The target is Snakin-1, from Mesangiospermae.

Target sequence: MKLIKVASALESPGALQPTVDCGNECSRRCADAGVQDRCLKYCGICCRLCKCVPSGTYGNKHECACYRDKLSSKGKPKCP

Starting antibody Fv, with heavy (HC) and light (LC) chains each numbered sequentially: VH: QVQLQESGPGLVAPSQSLSITCTVSGFSLTESHINWVRQPPGKGLEWLGMINHGGSTNYNSALKSRLSISKDNSKSQVFLKMNSLHTDDTARYYCARKEPNGKIYWGQGTTVTVSS VL: DIVLTQSPASLSASVGETVTITCRASGNVFGVLAWYQQKQGKSPQLLVYYADKLFDGVPSRFSGSGSGTQYSLKINSLQPDDFGSYYCQHMFGPKTFGGGTKLEIK

Predicted starting complex, target first:
């Protein structure tokens, strides 16, 4: 019963709470996308499900296994 | 060691088309995004468009109808074409490499003058 | 397209002074914003990317900050080599530039 440790972490703004800002993360991820609205849509869906977006504007999907492994209905990678 | 070099026609007549080649070295076009930017004499910078690592393009909406960007990955070349030139298209034209991490490397630029 | 408004358009300052240049966006650019220095007759040189990350080899007297629609470039202890033009550019979608700020020696 160590609620004090958890409560202290939750009181700090942003820096101590393990949250992903999907708006900012996907805006960076999709900066160079050919169809930006589509990239933002699917990045947002994947980010909300996976709580992770790979670094950079492309690649680095090894950083986020959930994001890397999502597939579309056609069996292709869903997340940009 | 990353290098970008623009090569263009120098002088072009109005209503004709502009073609500029960006030749790159020290990186692969399949791993980078290439942007085109111009600067009229004495004025600010204007983004023209880009081609990403996979070949998708995006253009300045004001110039979109006149622009085409393409590349040949095997020749390490990126091409800018602009149709229906006006004298206001006189500028120094740059290509620039954007890495996935957000770092940007510029070519030296090439001057294009549109005049009769 | 998002419009970037740079302020001031020109600025006179002395060596050793600290100056701040601002860039206001007409819409949120989510920190995807770069700052460039351009000397007359030369290509632009990247100073800051992603709002606050210093490019390799750029002196630490340069710093970027901001979020949302408001961004700044600060130059501490101006050196003779710092005089020239400065541009911000957002890189979210169509990548527009600010109008520039000319920093001149007083």
């Amino acid at each position: 019963m160590k609620l004090i440790k958890v409560a202290s972490a939750l009181e700090s703004p942003g820096a101590l709470q393990p949250t992903v800002d999907c708006g900012n993360e996907c805006s960076r991820r999709c900066a160079d996308a050919g169809v930006q609205d589509r990239c933002l849509k699917y990045c947002g869906i994947c980010c909300r499900l996976c709580k992770c977006v790979p670094s950079g504007t492309y690649g680095n999907k090894h950083e986020c296994a959930c994001y890397r492994d999502k597939l579309s209905s056609k069996g292709k990678p869903k997340c940009p | 060691q990353v290098q970008l070099q623009e090569s263009g026609p120098g002088l072009v007549a109005p209503s004709q088309s502009l073609s500029i080649t960006c030749t790159v070295s020290g990186f692969s076009l399949t791993e980078s995004h290439i942007n085109w930017v111009r600067q009229p004499p004495g004025k600010g910078l204007e983004w023209l468009g880009m081609i990403n690592h996979g070949g998708s393009t995006n253009y300045n909406s004001a110039l979109k109808s006149r622009l085409s960007i393409s590349k040949d990955n095997s020749k390490s070349q990126v091409f800018l074409k602009m149709n229906s030139l006006h004298t206001d298209d006189t500028a120094r034209y740059y290509c620039a490499r954007k890495e996935p991490n957000g770092k940007i490397y510029w070519g030296q630029g090439t001057t294009v003058t549109v005049s009769s | 397209d998002i419009v970037l408004t740079q302020s001031p358009a020109s600025l006179s300052a002395s060596v050793g002074e600290t100056v701040t240049i601002t860039c206001r966006a007409s819409g949120n650019v989510f920190g995807v914003l770069a700052w460039y220095q351009q000397k007359q007759g030369k290509s632009p040189q990247l100073l800051v990317y992603y709002a606050d990350k210093l490019f390799d080899g750029v002196p630490s007297r340069f710093s970027g900050s901001g979020s949302g629609t408001q961004y700044s470039l600060k130059i501490n202890s101006l050196q003779p080599d710092d005089f020239g033009s400065y541009y911000c550019q957002h890189m979210f979608g169509p990548k527009t530039f600010g109008g520039g700020t000319k920093l001149e020696i007083k």

All structures here are models, and every effect on binding is predicted from them rather than measured.

Q: How does HC M50E, in CDR-H2, compare with the starting design?

A: It is predicted to bind far worse. The methionine rests against target D32, whereas the mutant cannot be placed reliably on the target. Glutamate would put one negative charge beside another, so repulsion is a likely cause. HC M50 stays.

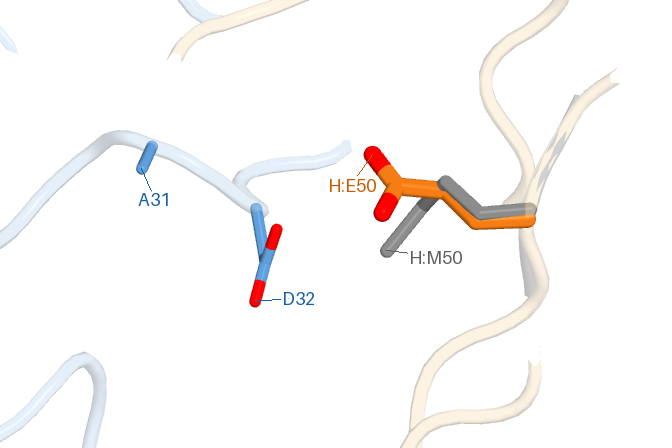
HC M50E overlaid on the earlier pose near target A31 and D32, with the old side chain gray, the new one orange and target residues blue. Each close-up shows one of several predicted models, with close polar atoms joined by dashes; the discussion ignores those that don't recur across predictions.

Q: What happens when HC N58G removes a side chain from CDR-H2?

A: The mutation is predicted to be harmful and is dropped. The asparagine only grazes target A33, yet without it the binding pose is uncertain. So light a contact explains little, though glycine may make the loop too flexible.

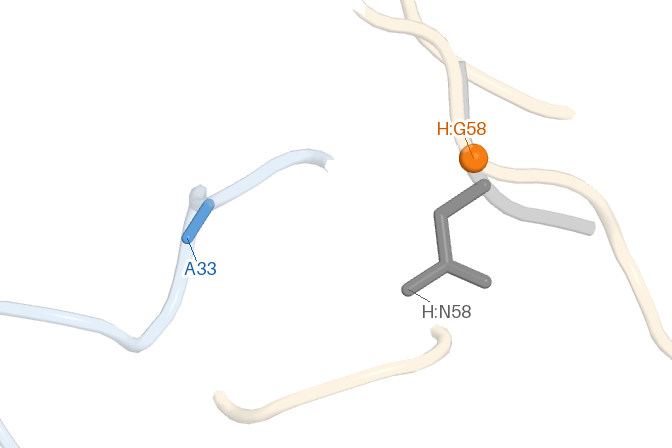
HC N58G beside target A33.

Q: How does a mutant combining HC H53Y and S56T in CDR-H2, LC Y50H in CDR-L2 and LC K95D in CDR-L3 fare?

A: By the score it is far inferior to the start, and it has no dependable pose. Originally, HC H53 lies against target Y58, HC S56 brushes target G34, and LC Y50 leans on target R28. LC K95 forms a salt bridge with target D32 and a hydrogen bond to the backbone of target A31. Reversing that lysine's charge plausibly repels the aspartate, but the four effects cannot be separated. None of the mutations is kept.

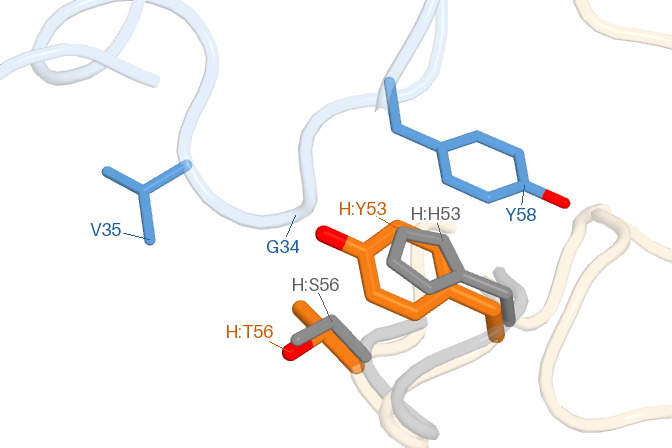
HC H53Y and S56T overlaid on the earlier pose, with target G34, V35 and Y58.

Q: What does LC Y50I do in CDR-L2?

A: This mutant is predicted to bind far worse, so the tyrosine stays. Its ring packs against target R28, while isoleucine yields no trustworthy pose. A flat aromatic ring suits the side of an arginine, and a shorter, branched group probably cannot replace it.

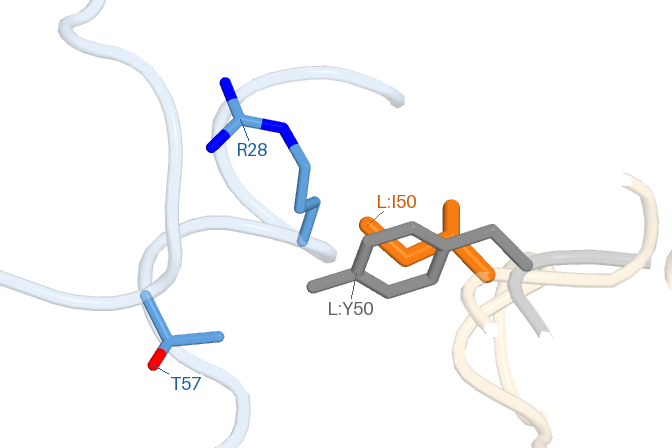
LC Y50I with target R28 and T57.

Q: What is the effect of HC P100N, in CDR-H3?

A: The mutant is predicted to bind far better and becomes the best design so far. Proline packs against target Y58 and shares a backbone hydrogen bond with target T57. Asparagine packs against target G56 and Y58, and hydrogen-bonds to the backbones of T57 and Y58 as well as the T57 side chain. Elsewhere, HC H33 gains a hydrogen bond to target T57, and LC F30 reaches target N24. Unlike proline, asparagine can donate hydrogen bonds, which probably suits the exposed polar groups of this target loop.

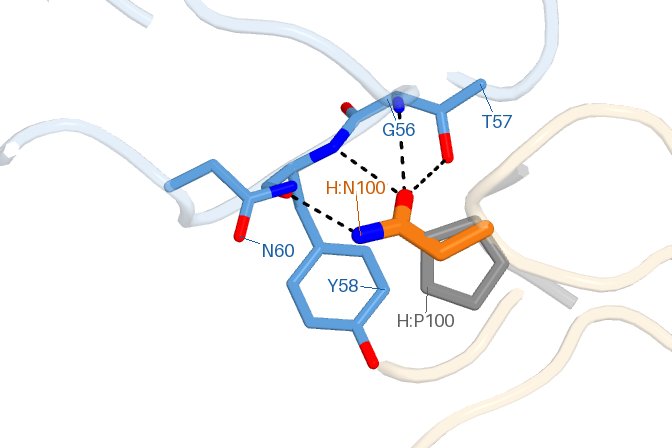
HC P100N with target G56, T57, Y58 and N60.

Q: With HC N100 in place, how does HC E31W in CDR-H1 fare?

A: It is far inferior by the score and is discarded. The glutamate makes a backbone hydrogen bond to target Y58, and the tryptophan mutant finds no convincing pose. A backbone bond need not depend on the side chain, so the cause may be the added bulk or the lost charge.

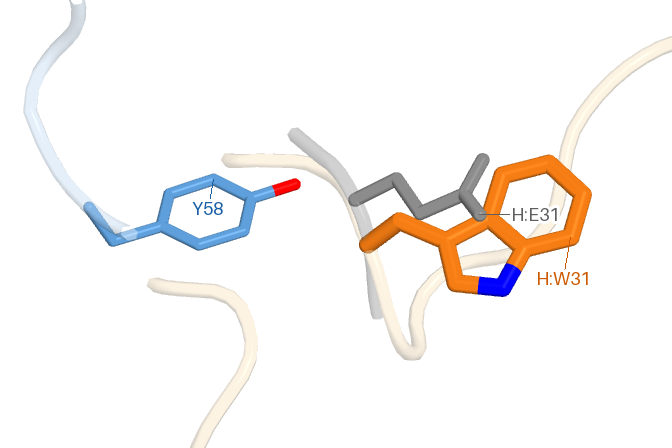
HC E31W overlaid on the earlier pose near target Y58.

Q: Does LC K53L, in CDR-L2, change the prediction?

A: It is predicted to be harmless, with no clear benefit. Neither lysine nor leucine keeps a consistent contact with the target, which probably explains why the charge matters little. The lysine is retained.

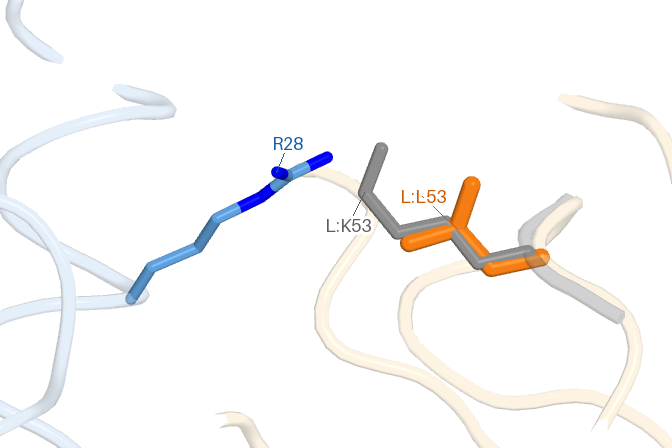
LC K53L with target R28.

Q: What follows from combining HC E31F in CDR-H1, HC N52Y and N58I in CDR-H2, and LC F30W in CDR-L1?

A: Binding is predicted to be far worse, and all four are dropped. In the best design so far, HC E31 bonds through its backbone to target Y58, and HC N52 hydrogen-bonds to the backbone of target D32. HC N58 skims target A33 and G34, while LC F30 covers target N24 and S27. The mutant has no reliable pose. Larger or greasier side chains may crowd this polar surface, but no one mutation can be blamed.

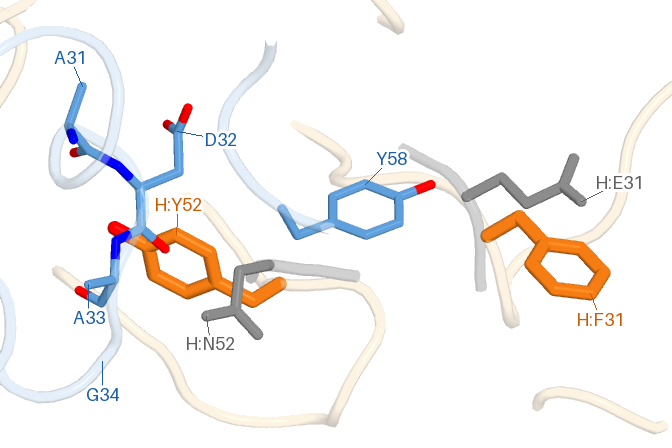
HC N52Y and E31F overlaid on the earlier pose, with target A31 to G34 and Y58.

Q: How do HC E31S in CDR-H1, HC H53R and N58G in CDR-H2, and LC M91L in CDR-L3 perform together?

A: The set is predicted to be very harmful and is not kept. It alters two partners of target Y58, HC E31 and H53, along with the faint contacts of HC N58 with target A33 and G34 and of LC M91 with target A31. The new pose is too uncertain to interpret. HC N58G is unfavorable alone in the starting design, so it may contribute.

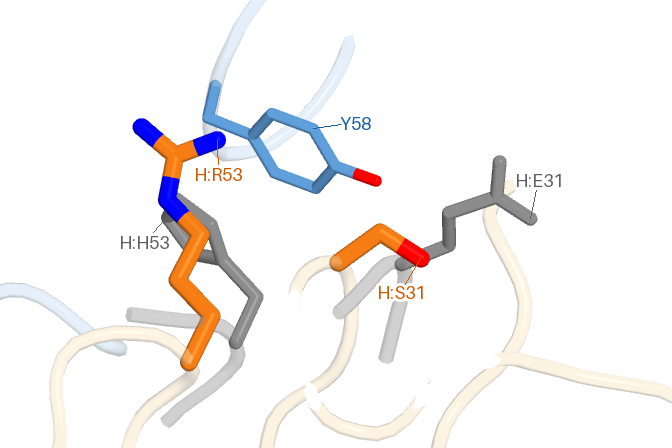
HC H53R and E31S overlaid on the earlier pose near target Y58.

Q: What happens when LC Y50F removes a hydroxyl group from CDR-L2?

A: The mutant is predicted to bind far worse, and tyrosine again stays. Whereas tyrosine lies against target R28, phenylalanine holds no lasting contact. The pose moves, separating LC V32 from target R28 and LC F30 from target N24. Taken with the isoleucine result, this suggests that neither hydrophobicity nor a ring is enough. The hydroxyl seems to matter, although the modelled contacts show no hydrogen bond for it.

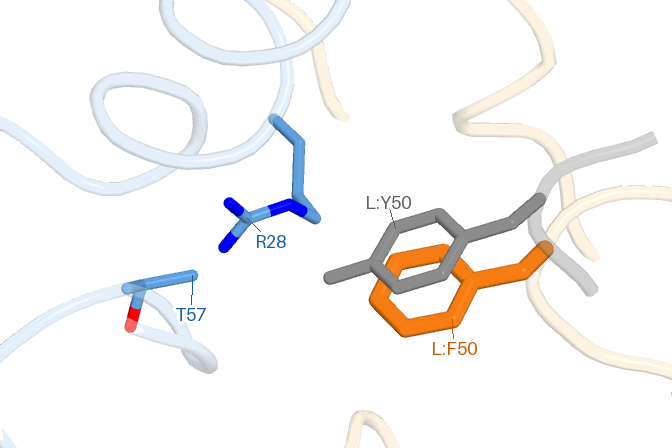
LC Y50F with target R28 and T57.

Q: How does a mutant with HC H53S in CDR-H2, HC K98W and N100V in CDR-H3, and LC F92L in CDR-L3 compare?

A: By the score it is far inferior, and it is set aside with no credible pose. Tryptophan cannot reproduce the salt bridge from HC K98 to target D32, and valine lacks the amide that HC N100 presents to target T57 and Y58. The rings of HC H53, against target Y58, and LC F92, against target S27, Q36 and L40, also disappear. Any of these losses could contribute.

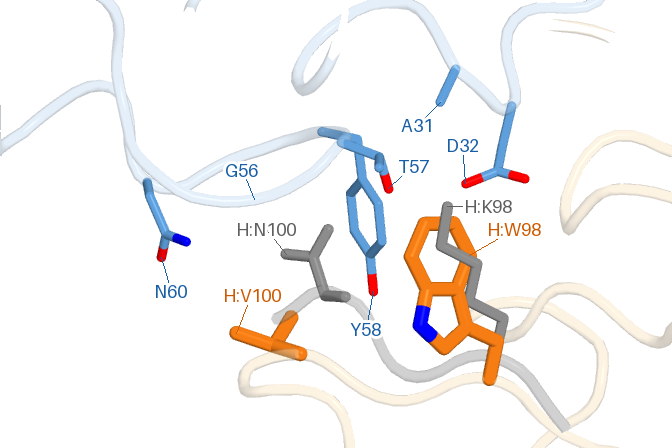
HC N100V and K98W overlaid on the earlier pose, with target A31, D32, G56 to Y58 and N60.

Q: What does LC G31R do in CDR-L1?

A: It is predicted to be helpful and joins HC P100N in the best design so far. Glycine has no stable contact, while the long, polar arginine just reaches target N24. That marginal touch does not fully explain the gain.

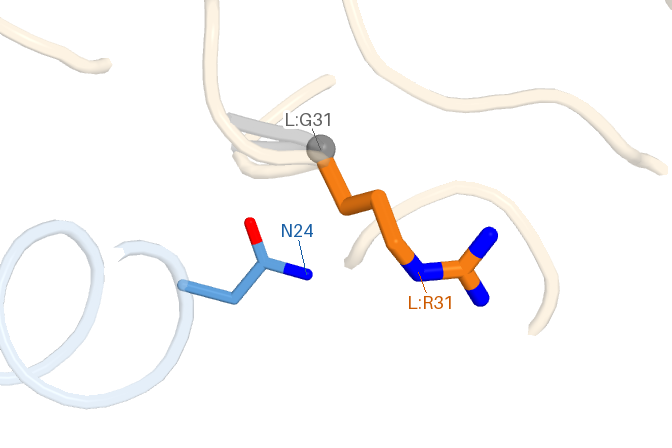
LC G31R beside target N24.

Q: What comes of adding HC S56N in CDR-H2, LC F30Y in CDR-L1, and LC M91I and F92A in CDR-L3?

A: This mutant is superior by the score, and all four mutations carry forward. HC N56 packs against target G34, which serine only brushes. LC Y30 keeps the phenylalanine's contacts with target G23, N24 and S27, and LC I91, like methionine, hardly meets target A31.

LC A92 gives up the ring's contacts with target S27, Q36 and L40 and sits against target A31. LC G93 gains a backbone-to-backbone hydrogen bond with that same residue, while LC K95 loses its own bond to it. The smaller side chain may let CDR-L3 settle closer, but no mutation is tested alone.

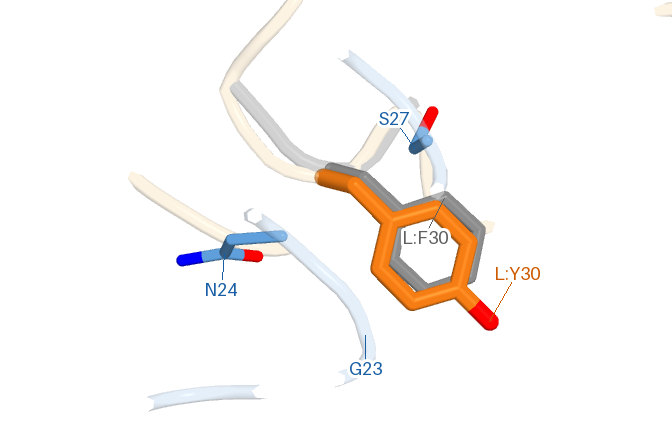
LC F30Y with target G23, N24 and S27.

Q: On this background, what is the effect of HC M50R in CDR-H2?

A: It is predicted to bind about equally well, so methionine stays. Arginine preserves the packing against target D32 and adds a salt bridge, but HC K98 stops packing there. Since two binder lysines already pair with this aspartate, a third positive charge may add little, even though a negative one is poorly tolerated.

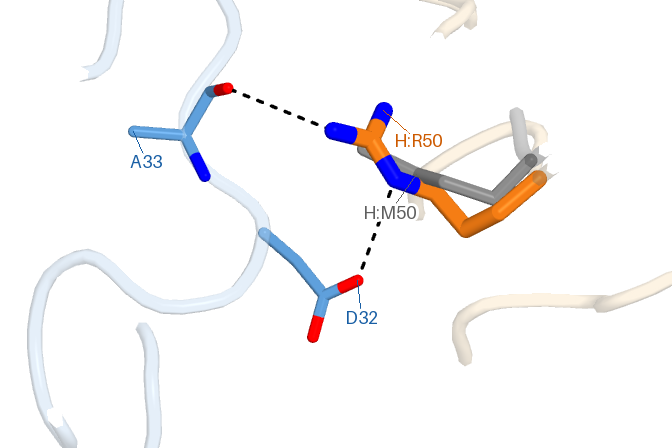
HC M50R with target D32 and A33.

Q: How does HC S32I, in CDR-H1, fare?

A: It is roughly level by the score and is not adopted. Serine and isoleucine both only graze target Y58, so the extra bulk seems to find little use. HC N52 gains packing against target D32, without an evident benefit.

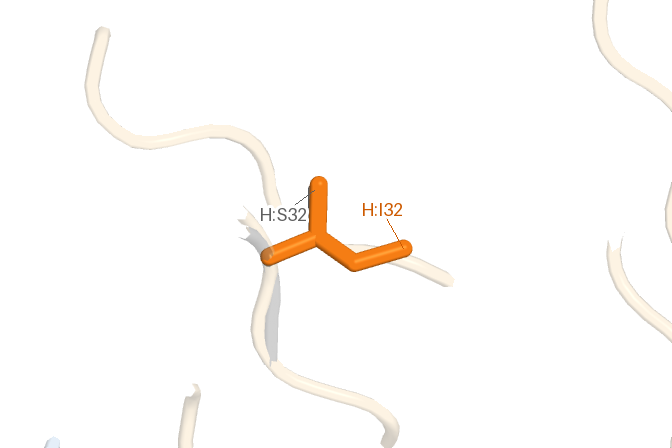
HC S32I, with no target residue near enough to be drawn.

The best design overall carries HC S56N and P100N with LC F30Y, G31R, M91I and F92A. Its modelled interface is confident, and it is predicted to bind far better than the start.

Final sequence: VH: QVQLQESGPGLVAPSQSLSITCTVSGFSLTESHINWVRQPPGKGLEWLGMINHGGNTNYNSALKSRLSISKDNSKSQVFLKMNSLHTDDTARYYCARKENNGKIYWGQGTTVTVSS VL: DIVLTQSPASLSASVGETVTITCRASGNVYRVLAWYQQKQGKSPQLLVYYADKLFDGVPSRFSGSGSGTQYSLKINSLQPDDFGSYYCQHIAGPKTFGGGTKLEIK

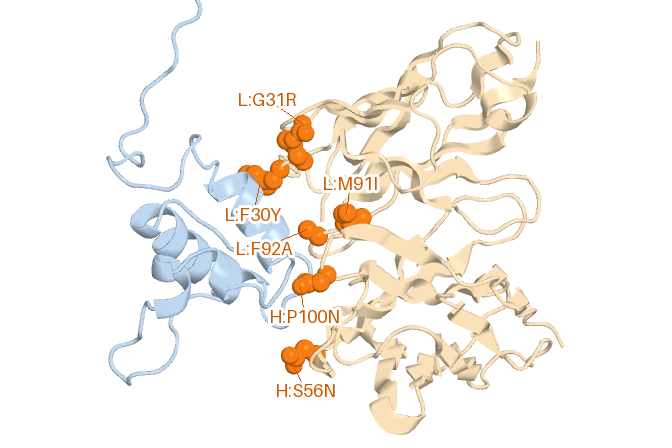
The final complex, with the target pale blue, the binder pale orange and side chains that differ from the start as orange spheres.

The predictions favor a binder that holds two target loops and a neighboring helix. At target G56 to Y58, they favor a hydrogen-bonding asparagine at HC 100, supported by HC H33, HC H53 and the backbone of HC E31. Around target D32, they favor positive charges at HC 98 and LC 95, a hydrogen bond from HC N52, and methionine or arginine at HC 50. Along the helix, target R28 is best served by tyrosine at LC 50, while an aromatic ring at LC 30 covers target G23, N24 and S27. Arginine at LC 31 is also favored, as are a small LC 92 and an asparagine at HC 56, though these last two are supported only as part of a group.

The predictions argue against acidic side chains near target D32, tryptophan at HC 31, glycine at HC 58, and replacing LC Y50, even with phenylalanine.